# Tuning a minibinder against a helix-turn-helix protein

The binder covers a surface of helices and loops, mixing hydrophobic and charged side chains, on a helix-turn-helix protein from Chenggangzhangella methanolivorans.

Target sequence: MFGTSPAILTFCIMRKVLGVVKACQIRAGRAMLSWSQQQLADKADLSRDTIKALETPGVRTYTATVEAVVRVLENEGLRFLQDDHSLGVALDANNSHAG

Starting binder: MLKEIVRRKVERILRENGIDDPEYARAVTKMYVRMIRMGGLAVPSPEVSLMIRIEAAEAKRIQAQ

A model of the two together, with the target as the first chain:
């Protein structure tokens, strides 16, 4: 069942998931964190112009660029939500509590 | 050492595909270093090279639009 390279399978799945993340979800996630485009750019090691492009519907962007932004947002507790009918984002407010 | 090895491989493959975009090269490098450190890949490995070539082909198609 499994091929001999679980890493390749994981990579392919990651690319599919990243390919369906929408510009509006990135913008909404940044807004939930109260970050400017420049602040997100700094954290993702990208230019502000690249963040602007990622947040513009219809602009084609590279998977590695999307991954960089998604990683930063997920590390802050953001989750990207989508199913057959809807897109959204959620922020895990409980992760702000000290343990 | 790991980041430099991956960076050189990424840069070579991107250059072979006519891609000159340092920001993109850094993003690809960071993505694969993270994947390798999470224990999913070994370096040097054919899997890493294949994945970088897939990224380069995607980038080439985007630039041709």
């Amino acid at each position: 069942m499994f091929g001999t390279s679980p890493a390749i399978l994981t990579f392919c799945i990651m690319r599919k998931v990243l390919g369906v993340v929408k510009a509006c979800q990135i913008r909404a996630g940044r807004a939930m964190l109260s970050w400017s485009q420049q602040q997100l750019a700094d954290k993702a090691d990208l230019s502000r112009d690249t963040i602007k492009a990622l947040e513009t519907p219809g602009v084609r962007t590279y998977t590695a660029t999307v991954e960089a932004v998604v990683r930063v947002l997920e590390n802050e507790g953001l989750r990207f939500l989508q199913d057959d009918h809807s897109l959204g984002v959620a922020l895990d407010a409980n992760n702000s509590h000290a343990g | 050492m790991l980041k430099e090895i991956v960076r050189r491989k990424v840069e070579r493959i991107l250059r072979e595909n006519g891609i000159d975009d340092p920001e993109y090269a850094r993003a690809v490098t960071k993505m694969y270093v993270r994947m390798i450190r999470m224990g999913g890949l070994a370096v040097p490995s054919p899997e890493v090279s294949l994945m970088i070539r897939i990224e380069a082909a995607e980038a080439k198609r985007i630039q041709a639009q």

All structures and changes in binding here are predicted, not measured. Each variant is made from the working design, the best so far, and compared with it. Residues belong to the binder unless marked as the target's.

## 1. I62K

Does I62K help, hurt or leave binding unchanged?

Result: It hurts predicted binding greatly. Ile62, in helix 3, rests against target Arg60 and Tyr62; with lysine, the binder cannot be placed reliably. A positive charge beside that arginine is probably unwelcome.

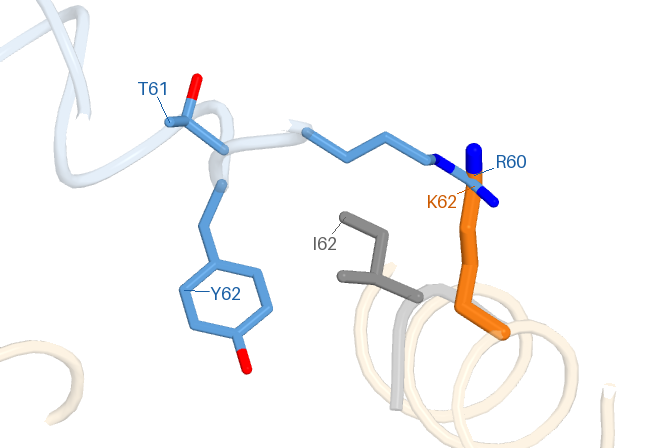
I62K beside target Arg60, Thr61 and Tyr62, overlaid on the earlier pose, with the old side chain gray, the new orange and target residues blue. The close-ups each come from a single predicted structure, whose polar contacts are dashed; the text follows the consensus of the predictions, so the two can differ.

## 2. A59M

Is the A59M variant predicted to bind more strongly?

Result: No, far more weakly. Ala59, in helix 3, touches target Tyr62, and methionine leaves the binding mode uncertain. Its flexible chain may fit poorly against the ring.

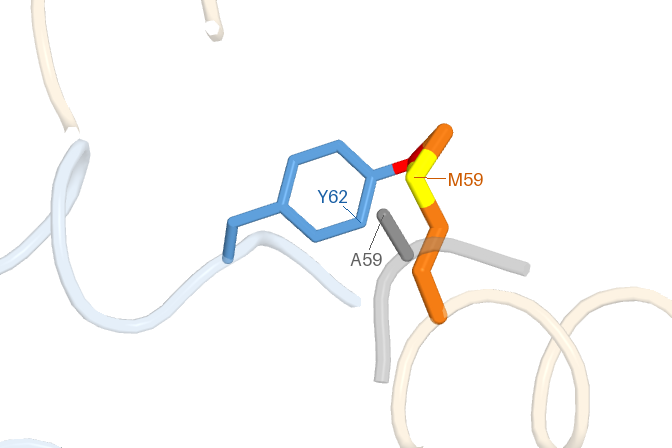
A59M beside target Tyr62.

## 3. E23N, R26K and Q65Y

Do E23N, R26K and Q65Y bring stronger binding?

Result: No, modelled binding weakens sharply, with no dependable placement. In helix 2, Glu23 originally hydrogen-bonds to target Ser47 and Thr50, and Arg26 pairs with target Asp45; terminal Gln65 touches target Arg60. Disturbing any of these could be responsible.

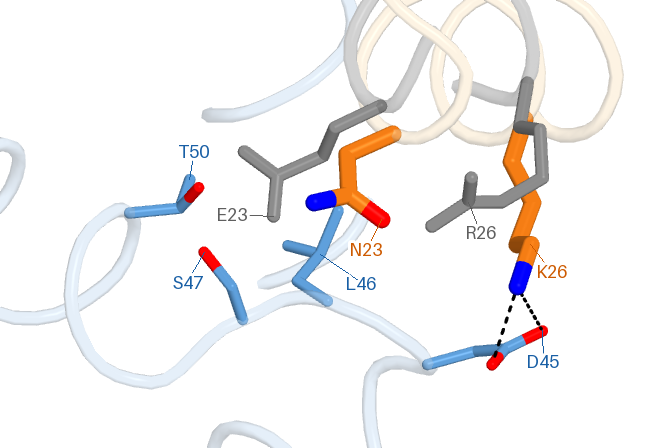
E23N and R26K near target Asp45, Leu46, Ser47 and Thr50.

## 4. R26K, M31S and Q65K

Are R26K, M31S and Q65K together helpful, harmful or neutral?

Result: Very harmful to predicted binding, and no convincing complex emerges. Met31, in helix 2, lies against target Met14, Ala64 and Glu67, a space serine probably cannot fill. The new lysines may share the blame.

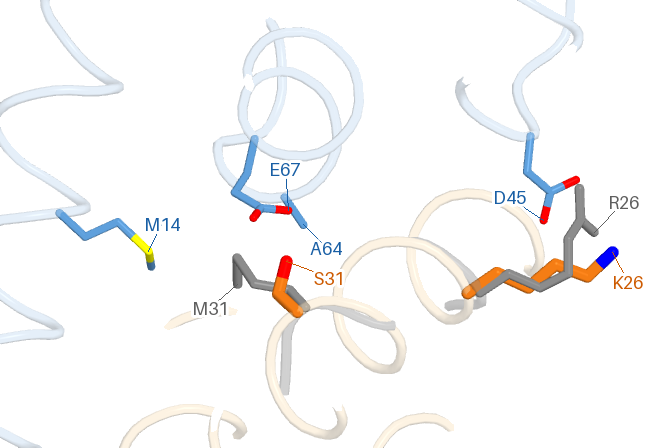
M31S and R26K overlaid on the earlier pose, near target Met14, Asp45, Ala64 and Glu67.

## 5. V28H

Is the V28H variant expected to bind more tightly?

Result: No, it appears comparable. Histidine keeps valine's contact from helix 2 to target Ala64. Glu58 loses its salt bridge to target Arg15, while Glu55 gains contacts with target Phe11, Arg15 and Thr63, perhaps compensating. The start remains the working design.

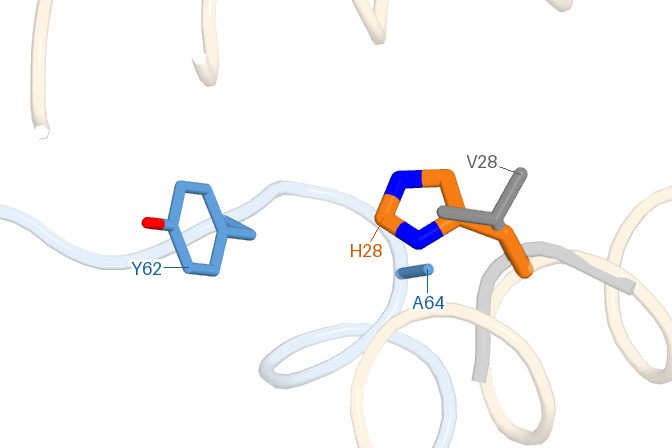
V28H near target Tyr62 and Ala64.

## 6. R61E

Does R61E strengthen binding over the working design?

Result: Yes, predicted binding is far stronger. Arg61, in helix 3, only grazes target Arg60, whereas glutamate forms a salt bridge with it, plausibly turning repulsion into attraction. Glu58 also gains a hydrogen bond to the backbone of target Thr63. R61E is carried forward.

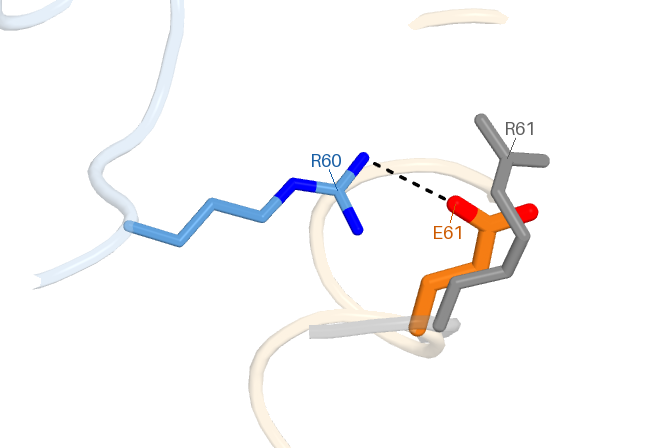
R61E beside target Arg60.

## 7. Y24F, I54V and E58D

Do Y24F, I54V and E58D help, hurt or make no difference?

Result: They hurt computed binding badly. Phe24 preserves tyrosine's contact with target Tyr62. In helix 3, Val54 largely loses isoleucine's packing against target Phe11 and Arg15, while Asp58 keeps the salt bridge to target Arg15 but loses the hydrogen bonds to target Thr63. Both shorter side chains may lack reach.

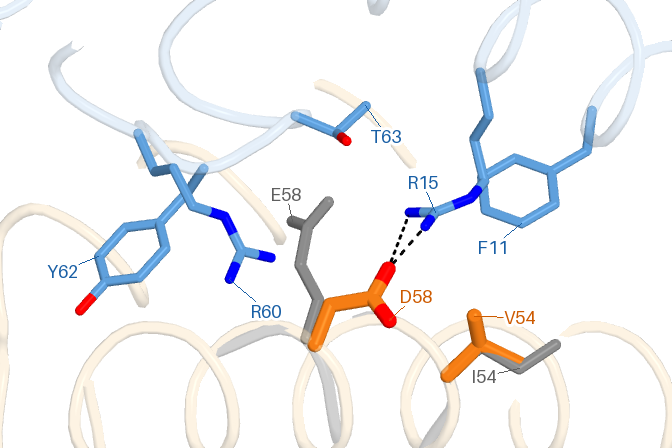
E58D and I54V near target Phe11, Arg15 and Thr63.

## 8. M35S

Is the M35S variant predicted to hold the target more firmly?

Result: No, much less firmly. Met35, in helix 2, nestles against target Phe11 and Met14, but serine only brushes the latter. A small polar group probably leaves this hydrophobic patch poorly covered.

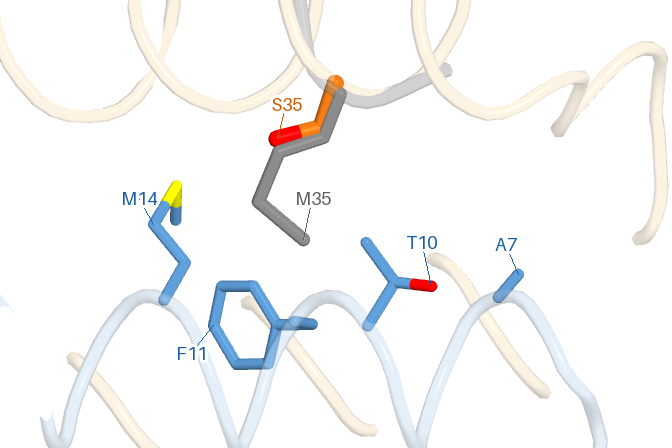
M35S near target Phe11 and Met14.

## 9. R26K, E58M and E61Y

Do R26K, E58M and E61Y produce stronger binding?

Result: No, predicted binding falls steeply, and the binder's position becomes uncertain. Methionine and tyrosine cannot reproduce the glutamates' salt bridges to target Arg15 and Arg60, and Lys26 may alter the pairing with target Asp45. Their effects cannot be separated.

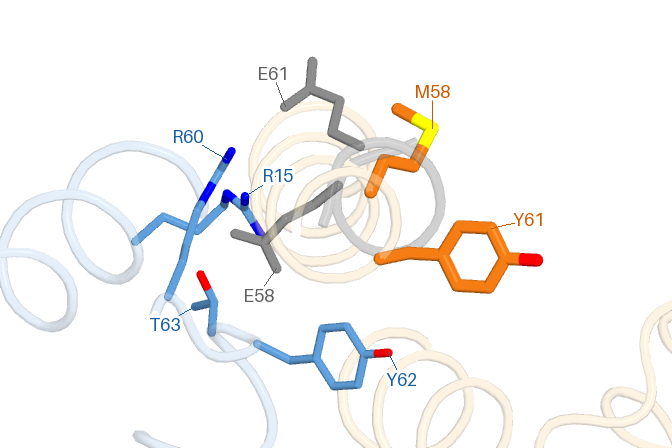
E58M and E61Y overlaid on the earlier pose, near target Arg15, Arg60 and Thr63.

## 10. D21V

How does D21V rate: helpful, harmful or neutral?

Result: Very harmful in the prediction. Asp21, in a loop, scarcely reaches target Tyr62. Valine makes no lasting contact, and Glu23 stops packing against target Thr50. These small changes do not explain so large a loss.

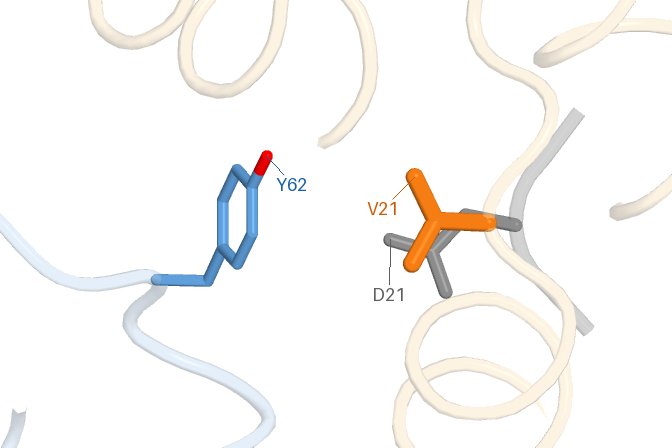
D21V near target Tyr62.

## 11. V28M

Is the V28M variant expected to bind more strongly?

Result: No, more weakly. Methionine touches target Ala64 as valine does. Despite new contacts elsewhere, Glu61 loses its salt bridge to target Arg60, and Glu58 its bond to the backbone of target Thr63. Since histidine is tolerated earlier, shape may matter more than size.

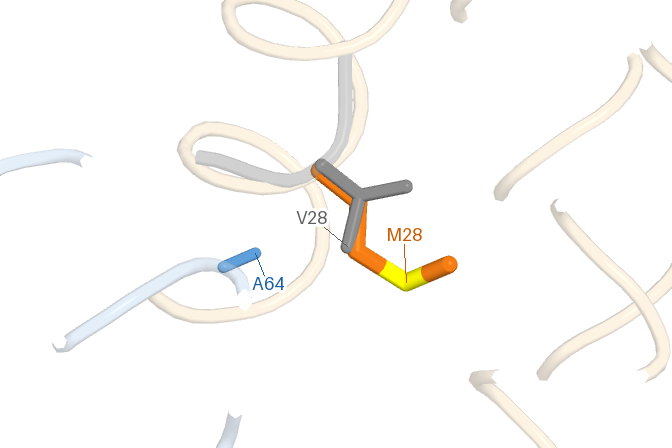
V28M beside target Ala64.

## 12. E58K

Does E58K bring about tighter binding?

Result: No, modelled binding is far weaker, with no reliable arrangement. Glu58 pairs with target Arg15 and hydrogen-bonds to target Thr63. Lysine probably repels the arginine, and its charged tip cannot accept those bonds.

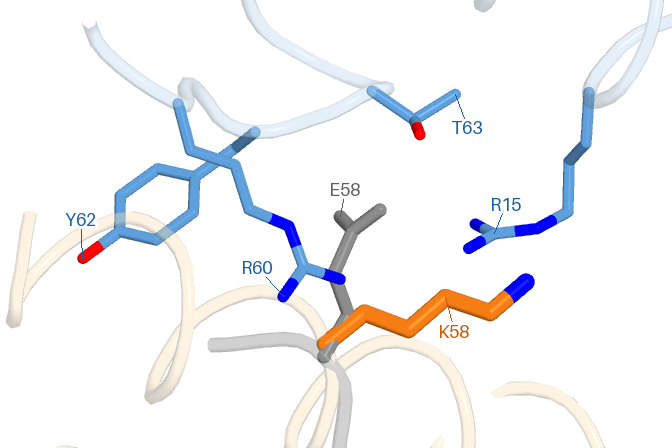
E58K overlaid on the earlier pose, near target Arg15 and Thr63.

## 13. A59Y

Does A59Y help, hurt or change nothing?

Result: It helps predicted binding and joins the working design. Tyrosine meets target Tyr62, as alanine does, but its ring may offer a broader packing surface. Methionine's earlier failure suggests that bulk alone is insufficient, although that variant also lacks R61E.

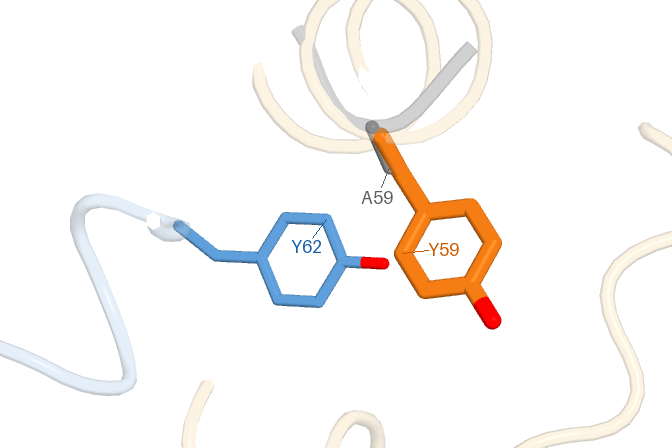
A59Y beside target Tyr62.

## 14. Y24F, Y32I and L41A

Is the variant with Y24F, Y32I and L41A predicted to bind more strongly?

Result: Yes, and all three are kept. In helix 2, Phe24 still leans on target Tyr62, while Ile32 mostly gives up tyrosine's contact with target Phe11. Loop position 41 has no stable contact before or after.

Met31 now reaches target Phe11, Val43 target Ala7, and Leu50 target Ile8. Smaller side chains may let these residues settle closer, but no single mutation can be credited.

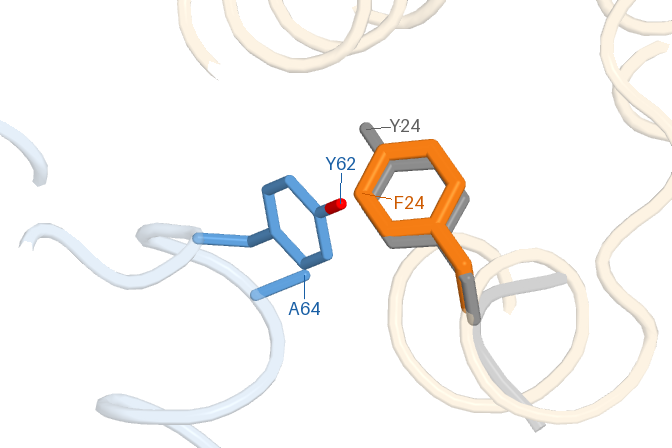
Y24F near target Tyr62 and Ala64.

## 15. I5R, M31F and L50E

Do I5R, M31F and L50E improve on the working design?

Result: No, computed binding matches it, so they are left behind. Phe31 keeps methionine's partners and adds target Arg15 and Leu18. Glu50, in helix 3, touches target Ile8 as leucine does, and position 5 stays off the interface. Extra packing might be offset by charge against a hydrophobic residue.

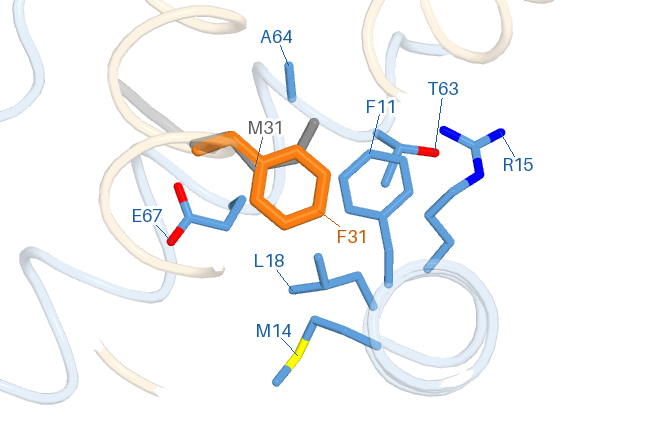
M31F among target Phe11, Met14, Arg15, Leu18 and Ala64.

## 16. M35V

Is M35V a help, a hindrance or neutral?

Result: Neutral for predicted binding, so Met35 stays. Valine retains the contacts with target Phe11 and Met14 and adds target Thr10, while polar contacts shift along helix 2. Set beside serine, it suggests that hydrophobic character matters more than length.

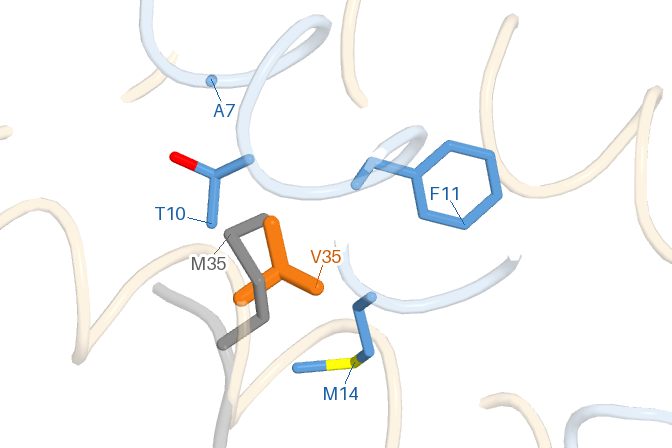
M35V near target Thr10, Phe11 and Met14.

## 17. I5L

Is the I5L variant predicted to bind more tightly?

Result: No, it appears comparable and is not kept. Neither side chain at this helix 1 position steadily engages the target. Glu23 gains packing against target Thr50 without evident benefit.

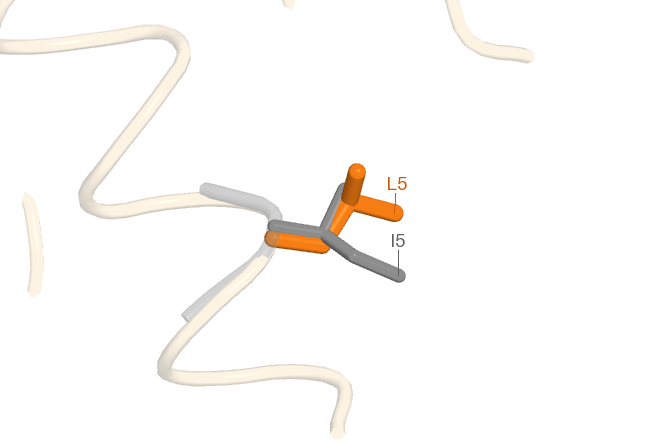
I5L, with no target residue close enough to show.

## 18. Q63R

Does Q63R lead to stronger binding?

Result: No, predicted binding is about the same, and Gln63 stays. Glutamine and arginine both hydrogen-bond from helix 3 to target Tyr62, so the added charge seems to matter little.

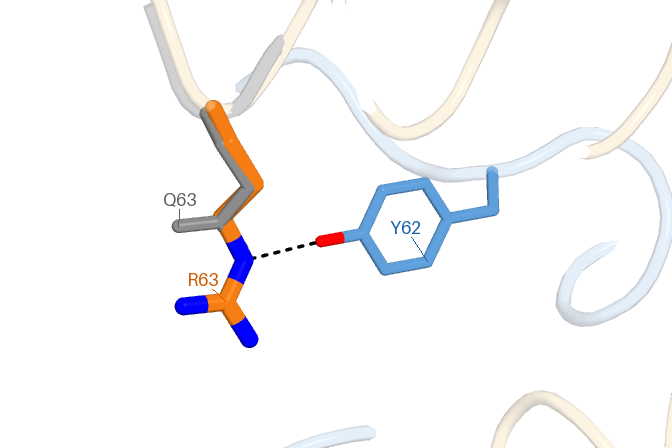
Q63R beside target Tyr62.

## What the target wants

The best design is variant 14, carrying Y24F, Y32I, L41A, A59Y and R61E. It is predicted to bind far more strongly than the start.

Final binder: MLKEIVRRKVERILRENGIDDPEFARAVTKMIVRMIRMGGAAVPSPEVSLMIRIEAAEYKEIQAQ

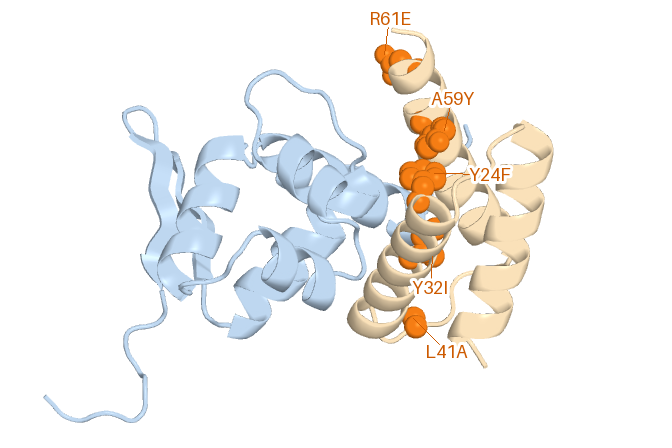
The final complex, with the target pale blue, the binder pale orange and side chains that differ from the start as orange spheres.

The predictions favor glutamates facing the target's arginines: Glu61 for target Arg60, and Glu58 for target Arg15 and nearby Thr63. Around target Tyr62, they favor Tyr59 and Ile62, accompanied by an aromatic ring at 24.

Target Phe11 and Met14 appear to want hydrophobic cover: methionine or valine at 35, methionine or possibly phenylalanine at 31, and probably isoleucine at 54. Glu23 and Arg26 supply polar contacts around target Ser47 and Asp45, though neither is tested alone.

The predictions argue against positive charge at 58, 61 or 62, serine at 35, methionine at 28 or 59, and valine in place of Asp21.